Client: How does a nanobody grip a surface that mixes greasy side chains with amides and charges, shielding the former from water while satisfying the latter? My target is a putative bacterial pre-16S rRNA nuclease.

Target: MRRIIGIDFGLSKVGVAISDPSGIISMPLEVIRYKEQKDLVKSLKKIALEKNVKTLVIGYPLNMNYKENNMTEIIDKFKIIMEKNDFEIYLEDERLSSEYAKKIMRQQNIKTGKNKEMVDVLAASIILQTYLDRKK

Starting nanobody: QVQLQESGGGLVQSGGSLRLSCAASRNNEIALGMGWYRQAPGNQRELVASISITDRTNYVDSVKGRFTISRDIAENTVYLQMNSLNPEDTAVYYCKGLFFLGMDVPSYWGKGTQVTVSS

Predicted starting complex, target first:
């Protein structure tokens, strides 16, 4: 089965998750840090080639706040760019994914302030898991 | 290294109930998904039920409505409530967990617990 990448999008970093080979469980993968969008695109294309991925699931914040509306515009443009790079793109409502990731970590006695990369990749994994759960 | 410890198996009459538990040996790991598998003599191990980090559950058709999977996040423990048992449910039941630990994603199997359903 072709694997699927989940993305917790950020302006300077992106949390990345990937589906297991059976397509049932989402697994945290890595954080990509970047300055320019072209470098993010290059990094994602490299991972996708290595992992045989053509589908990306991107977290999409639905929020009435002006600042968060700007994020949706940025993600919409990013989606168009990735579609031009031959990716199939799905958007997933992720309004609470970061807070849920922090909650899970705290319930396991893992300090979120000292494990920020874990928060980012776990949030990406939650976004992707929500998509995978609906697909069945 | 994490170990998964199953309990709650045994001998039960047809129509009876059992509750299986599976606990991880450590509490500082995040369960991305946990599940129950079973293997009858001469068969391959098959998925029975699973639960994801989002608490979404999945069941094989033969157990829907009779079995319930649940978990305790703080205790890294997964449960399988098995009601209306029949002889076809006789198998060794195995717990499997996929965990997130220090940016790694290890998986573990338990050693299994026997469930025997008499007619």
């Amino acid at each position: 089965m072709r694997r699927i990448i989940g993305i917790d999008f950020g302006l300077s970093k992106v949390g990345v998750a990937i589906s297991d080979p059976s397509g049932i469980i989402s697994m945290p993968l890595e954080v990509i840090r970047y300055k320019e969008q072209k470098d993010l695109v290059k990094s994602l294309k490299k991972i996708a080639l290595e992992k045989n991925v053509k589908t990306l699931v991107i977290g999409y914040p639905l929020n009435m706040n002006y600042k968060e509306n700007n994020m949706t515009e940025i993600i919409d443009k990013f989606k168009i760019i990735m579609e031009k790079n031959d990716f199939e793109i799905y958007l997933e409502d992720e309004r609470l994914s970061s807070e849920y990731a922090k909650k899970i970590m705290r319930q396991q006695n893992i300090k979120t302030g000292k494990n920020k990369e874990m928060v980012d990749v776990l949030a990406a994994s939650i976004i992707l898991q929500t998509y995978l759960d609906r697909k069945k | 290294q994490v170990q998964l410890q199953e309990s709650g198996g045994g001998l039960v009459q047809s129509g009876g109930s059992l509750r299986l538990s599976c606990a991880a040996s450590r509490n500082n790991e995040i369960a991305l998904g946990m599940g129950w598998y079973r293997q009858a003599p001469g068969n391959q191990r098959e998925l029975v039920a699973s639960i994801s980090i989002t608490d979404r559950t999945n069941y094989v058709d033969s157990v829907k409505g009779r079995f319930t999977i649940s978990r305790d996040i703080a205790e890294n423990t997964v449960y399988l409530q098995m009601n209306s048992l029949n002889p076809e449910d006789t198998a060794v039941y195995y717990c499997k967990g996929l965990f997130f630990l220090g940016m790694d994603v290890p998986s573990y199997w338990g050693k299994g617990t026997q469930v025997t359903v008499s007619s």

Consultant: Every structure and outcome here is inferred by computation, not observed. Numbering runs sequentially along each chain, without an antibody scheme.

Client: The first step makes N27Y and I30Y in the binder's CDR1. N27 grazes target Q108, while I30 nestles against target I104, M105, Q108, I110 and L122.

Consultant: The pair is predicted to be severely damaging, leaving no reliable pose. Tyrosine may be too bulky for that hydrophobic patch, but either mutation could be responsible.

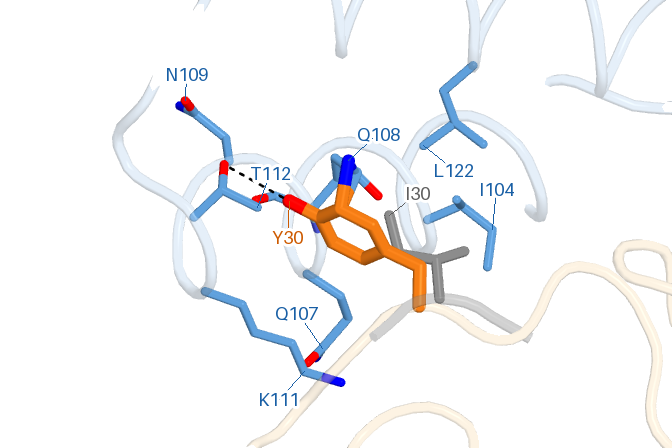
I30Y near target I104, Q108 and L122, with the old side chain gray, the new orange and target residues blue. The close-ups each come from a single predicted structure, whose polar contacts are dashed; the text follows the consensus of the predictions, so the two can differ.

Client: What about G33T? This CDR1 glycine only brushes target I25.

Consultant: It underperforms in silico. Threonine rests against I25, but binder I30 loses target M105, and binder M103 loses target E117 and M118. The added bulk may shift neighboring loops.

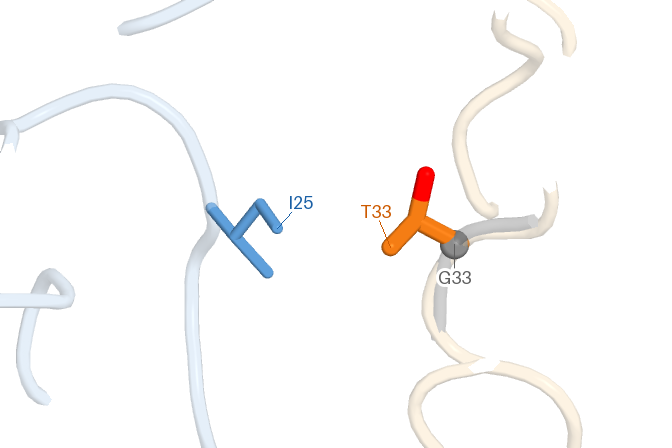
G33T beside target I25.

Client: And S52T with R56N, in CDR2? S52 touches target Q129 and hydrogen-bonds to target D133, against which R56 lies.

Consultant: Together they are predicted to boost binding, and become the running best. T52 keeps only Q129, but N56 hydrogen-bonds to target D133 and K136, and binder T57's backbone also bonds to K136. This polar network may explain the gain, though neither mutation is isolated.

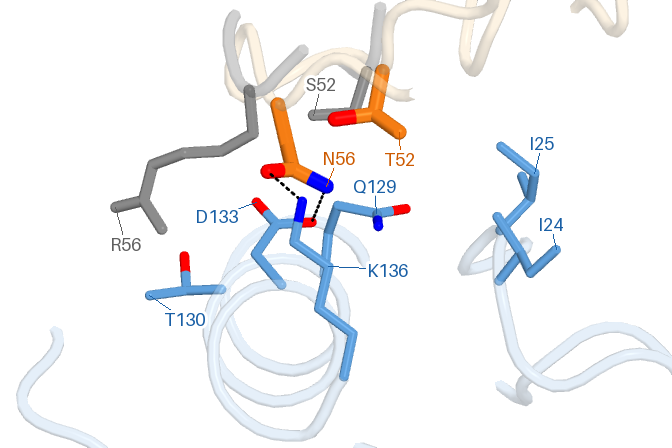
S52T and R56N near target Q129, D133 and K136.

Client: L32 in CDR1 leans on target P28. How does L32F fare?

Consultant: The modelled interaction gets much weaker. The ring adds target L122 and S125, yet other binder residues lose contacts with target M105, K136 and M27. It may wedge the surfaces out of alignment.

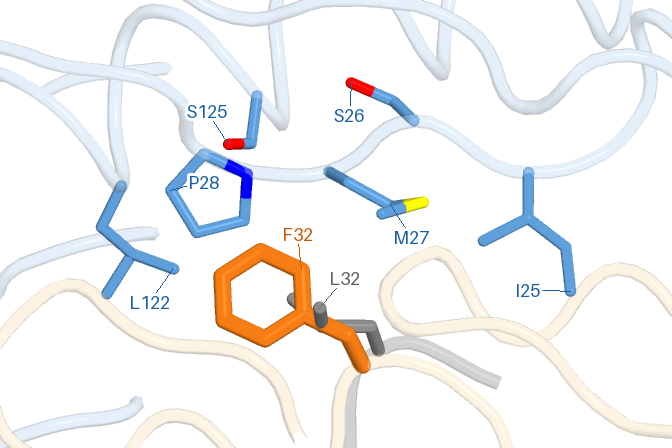
L32F near target P28, L122 and S125.

Client: What of N56Y, replacing the asparagine bonded to target D133 and K136?

Consultant: It is predicted to be tolerated, without displacing the running best. Tyrosine lies against both residues, so packing perhaps offsets the lost hydrogen bonds.

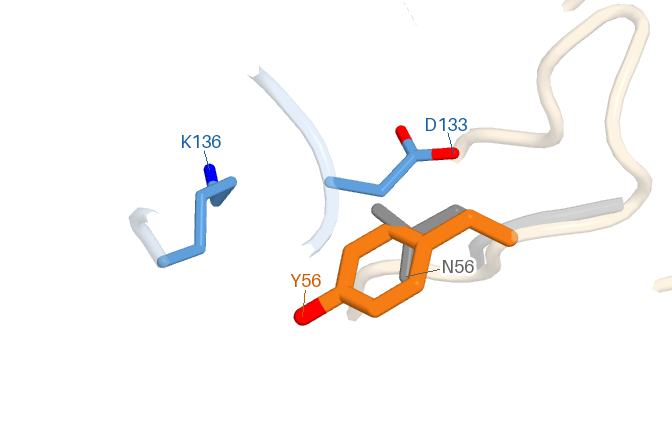
N56Y with target D133 and K136.

Client: Next door, T57 bonds to target K136 through its backbone. What does T57S do?

Consultant: Predicted binding is essentially unchanged, and T57 stays. Serine has no lasting target contact, suggesting that bond contributes little.

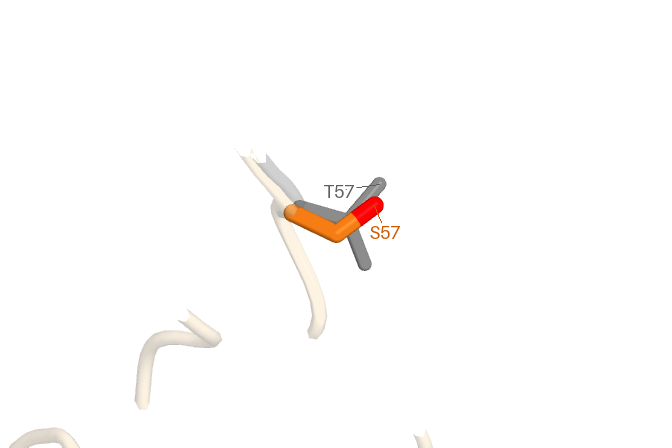
T57S, with no target residue near enough to draw.

Client: Now T54S with G102F. T54 in CDR2 touches target Q129 and bonds to D133; G102 in CDR3 skims target M118.

Consultant: This step is computed to be unfavorable. S54 keeps the bond but loses Q129, F102 finds no steady partner, and binder F100 loses target L122. The missing methyl, a disturbed CDR3 or both could account for it.

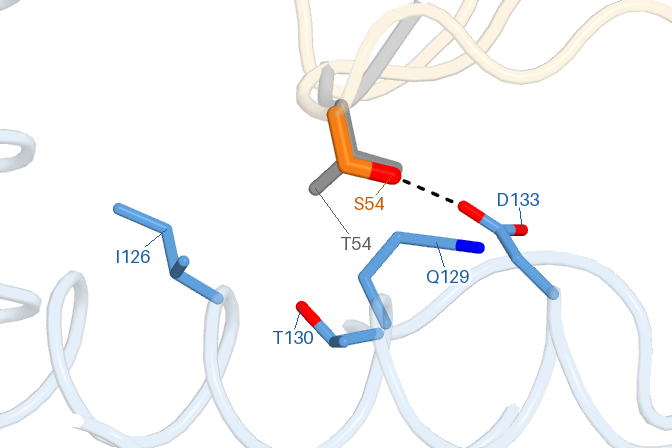
T54S near target Q129 and D133.

Client: E29 in CDR1 has only glancing contact with target Q108 and I110. What happens with E29I?

Consultant: It outperforms the running best in silico and is carried forward. I29's backbone bonds to Q108, while binder N28 gains hydrogen bonds to target Q108 and N109. Since isoleucine contributes through its backbone, the benefit may come from a better-seated loop.

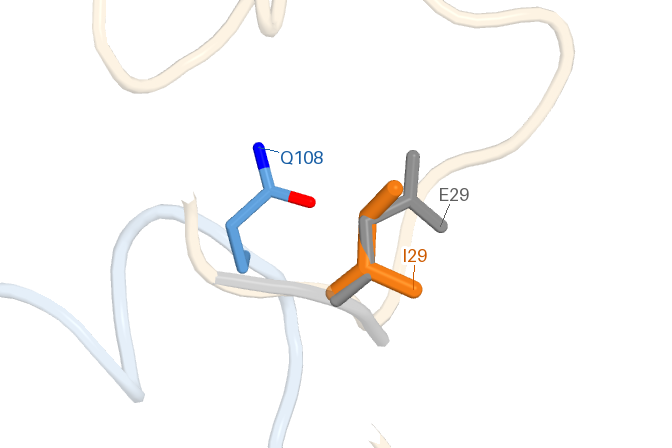
E29I beside target Q108.

Client: How about N27L with L32E? N27 grazes target Q108 and N109, and L32 rests on target P28.

Consultant: They are predicted to diminish binding sharply, and no dependable pose emerges. Burying a charge beside proline is plausibly costly, but losing N27 may matter too.

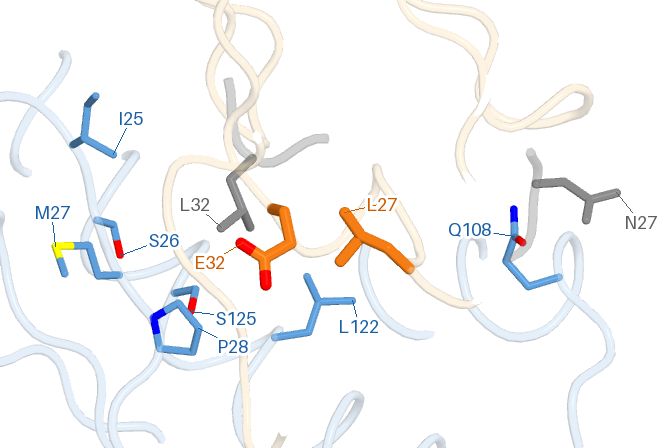
N27L and L32E with target P28, Q108 and L122.

Client: And I30V, where isoleucine meets target I104, M105, I110 and L122?

Consultant: That is computed to be roughly neutral, so I30 remains. Valine retains I104 and L122, which may be the contacts that matter most.

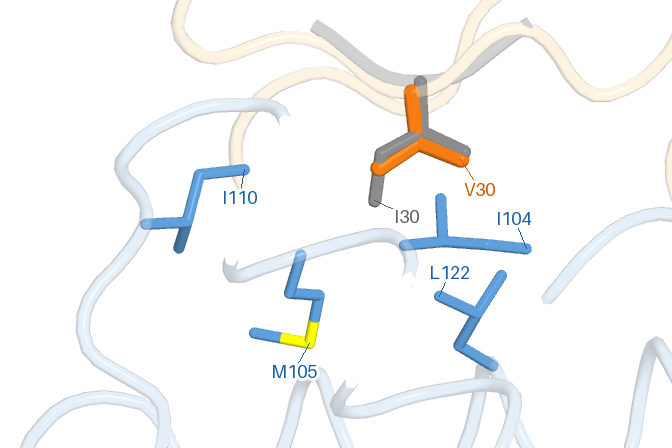
I30V among target I104, M105, I110 and L122.

Client: What about N27F alone, at the fringe of target Q108 and N109?

Consultant: It is predicted to be highly damaging, with no trustworthy pose. N27's slight contacts don't explain this. Every variant replacing it fares similarly, so it may support the loop's shape.

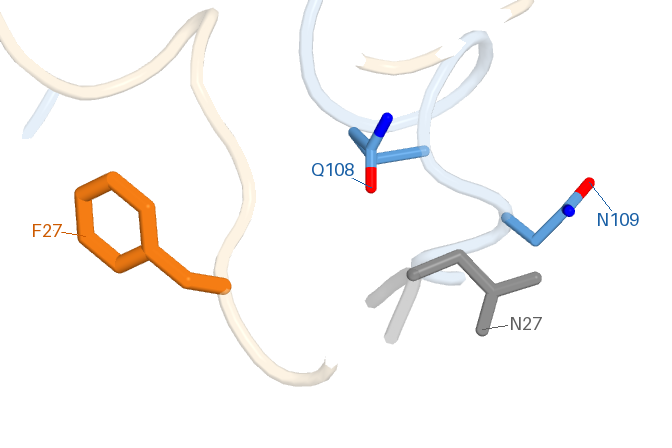
N27F laid onto the earlier design's pose, near target Q108 and N109.

Client: Suppose L32F comes with T52W. The old residues touch target P28 and Q129, respectively.

Consultant: The combination underperforms badly in silico, and its placement is uncertain. L32F was already unfavorable alone, so tryptophan's share is unknown.

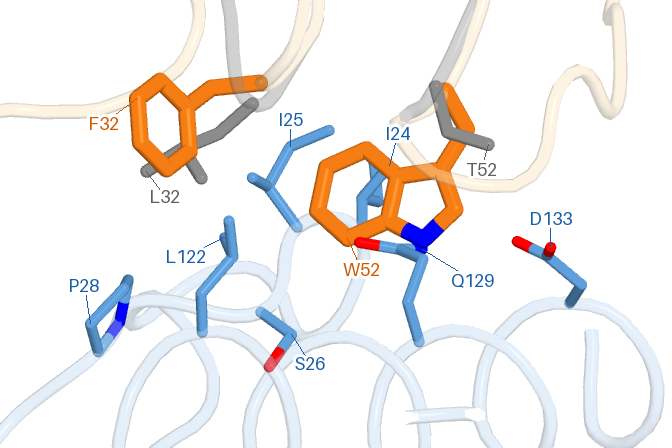
L32F and T52W laid onto the earlier design's pose, near target P28, L122, Q129 and D133.

Client: N28 in CDR1 hydrogen-bonds with target Q108 and N109. What follows from N28F?

Consultant: The modelled interaction holds about level, and N28 is kept. Phenylalanine preserves a backbone bond to Q108 and lies against target N109 and I110, apparently a fair trade.

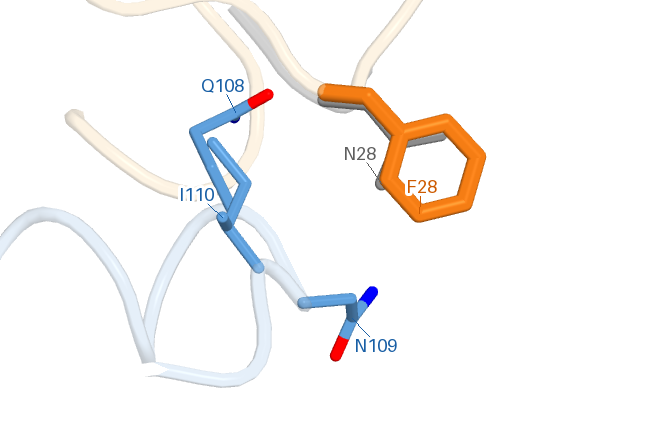
N28F beside target Q108, N109 and I110.

Client: And N28I with I53L? N28 makes those same bonds, while I53 in CDR2 contacts target I104 and Q129.

Consultant: This pair is predicted to diminish binding. I28 keeps one backbone bond to target Q108 and touches I110. L53 retains I104 and bonds through its backbone to target Y100, but loses Q129. Losses at either position could be the cause.

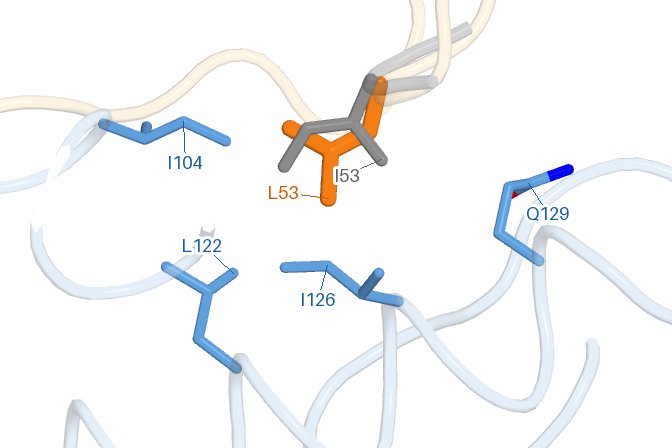
I53L near target I104, L122, I126 and Q129.

Client: What about I29P with F100G? I29's backbone bonds to target Q108, and F100 in CDR3 sits among target P28, M118, V121 and L122.

Consultant: The result is computed to be strongly unfavorable. G100 scarcely reaches P28, P29 merely brushes Q108, and binder N28 loses its Q108 bonds. Glycine probably leaves a cavity, while proline, which lacks a backbone NH, may disrupt CDR1. Their effects can't be separated.

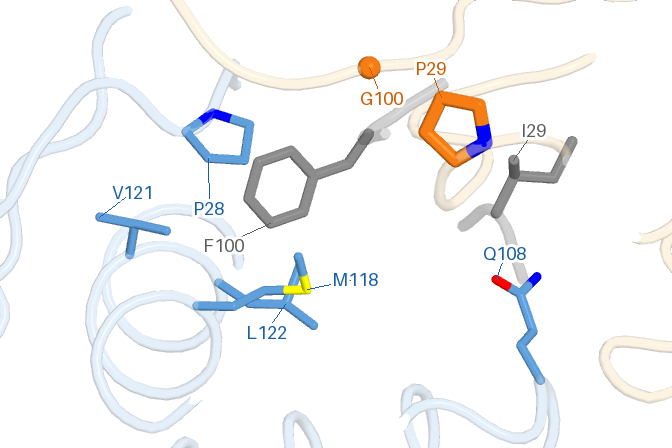
I29P and F100G with target P28, Q108, M118, V121 and L122.

Client: Which design comes out best overall?

Consultant: The one carrying E29I, S52T and R56N. It far outperforms the start in silico, with a confidently predicted interface.

Final nanobody: QVQLQESGGGLVQSGGSLRLSCAASRNNIIALGMGWYRQAPGNQRELVASITITDNTNYVDSVKGRFTISRDIAENTVYLQMNSLNPEDTAVYYCKGLFFLGMDVPSYWGKGTQVTVSS

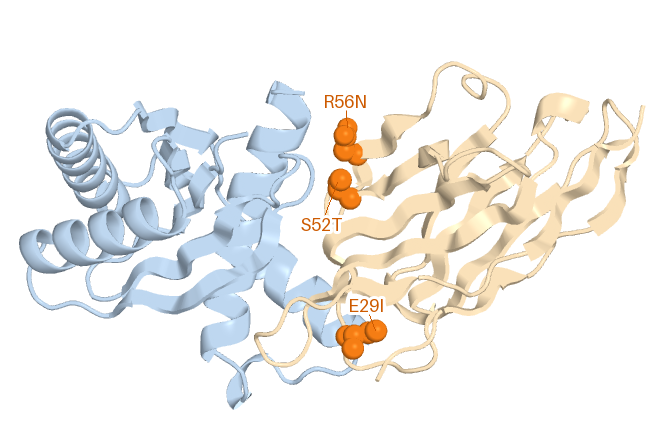
The final complex, with the target pale blue, the binder pale orange and side chains differing from the start as orange spheres.

Client: So what does this target want from a binder?

Consultant: The predictions favor a hydrophobic center with hydrogen bonds at its edges. Binder F100 covers target P28, M118, V121 and L122, supported by binder L98, M103 and V105, though none of these is tested alone. Binder position 30 suits isoleucine or valine against target I104 and L122, and position 32 suits leucine against target P28.

At one edge, they favor isoleucine at binder 29, with the CDR1 backbone bonding to target Q108; position 28 accepts asparagine or phenylalanine. At the other, binder T52, I53 and T54 meet target Q129, while T54 and an asparagine or tyrosine at 56 engage target D133.

They disfavor hydrophobic replacements for binder N27, phenylalanine at 32 and threonine at 33. Charge at 32, large aromatics at 30 or 52, proline at 29 and glycine at 100 are suspect, but only from paired mutations. Extra local contact appears not to pay when it unseats the rest of the interface.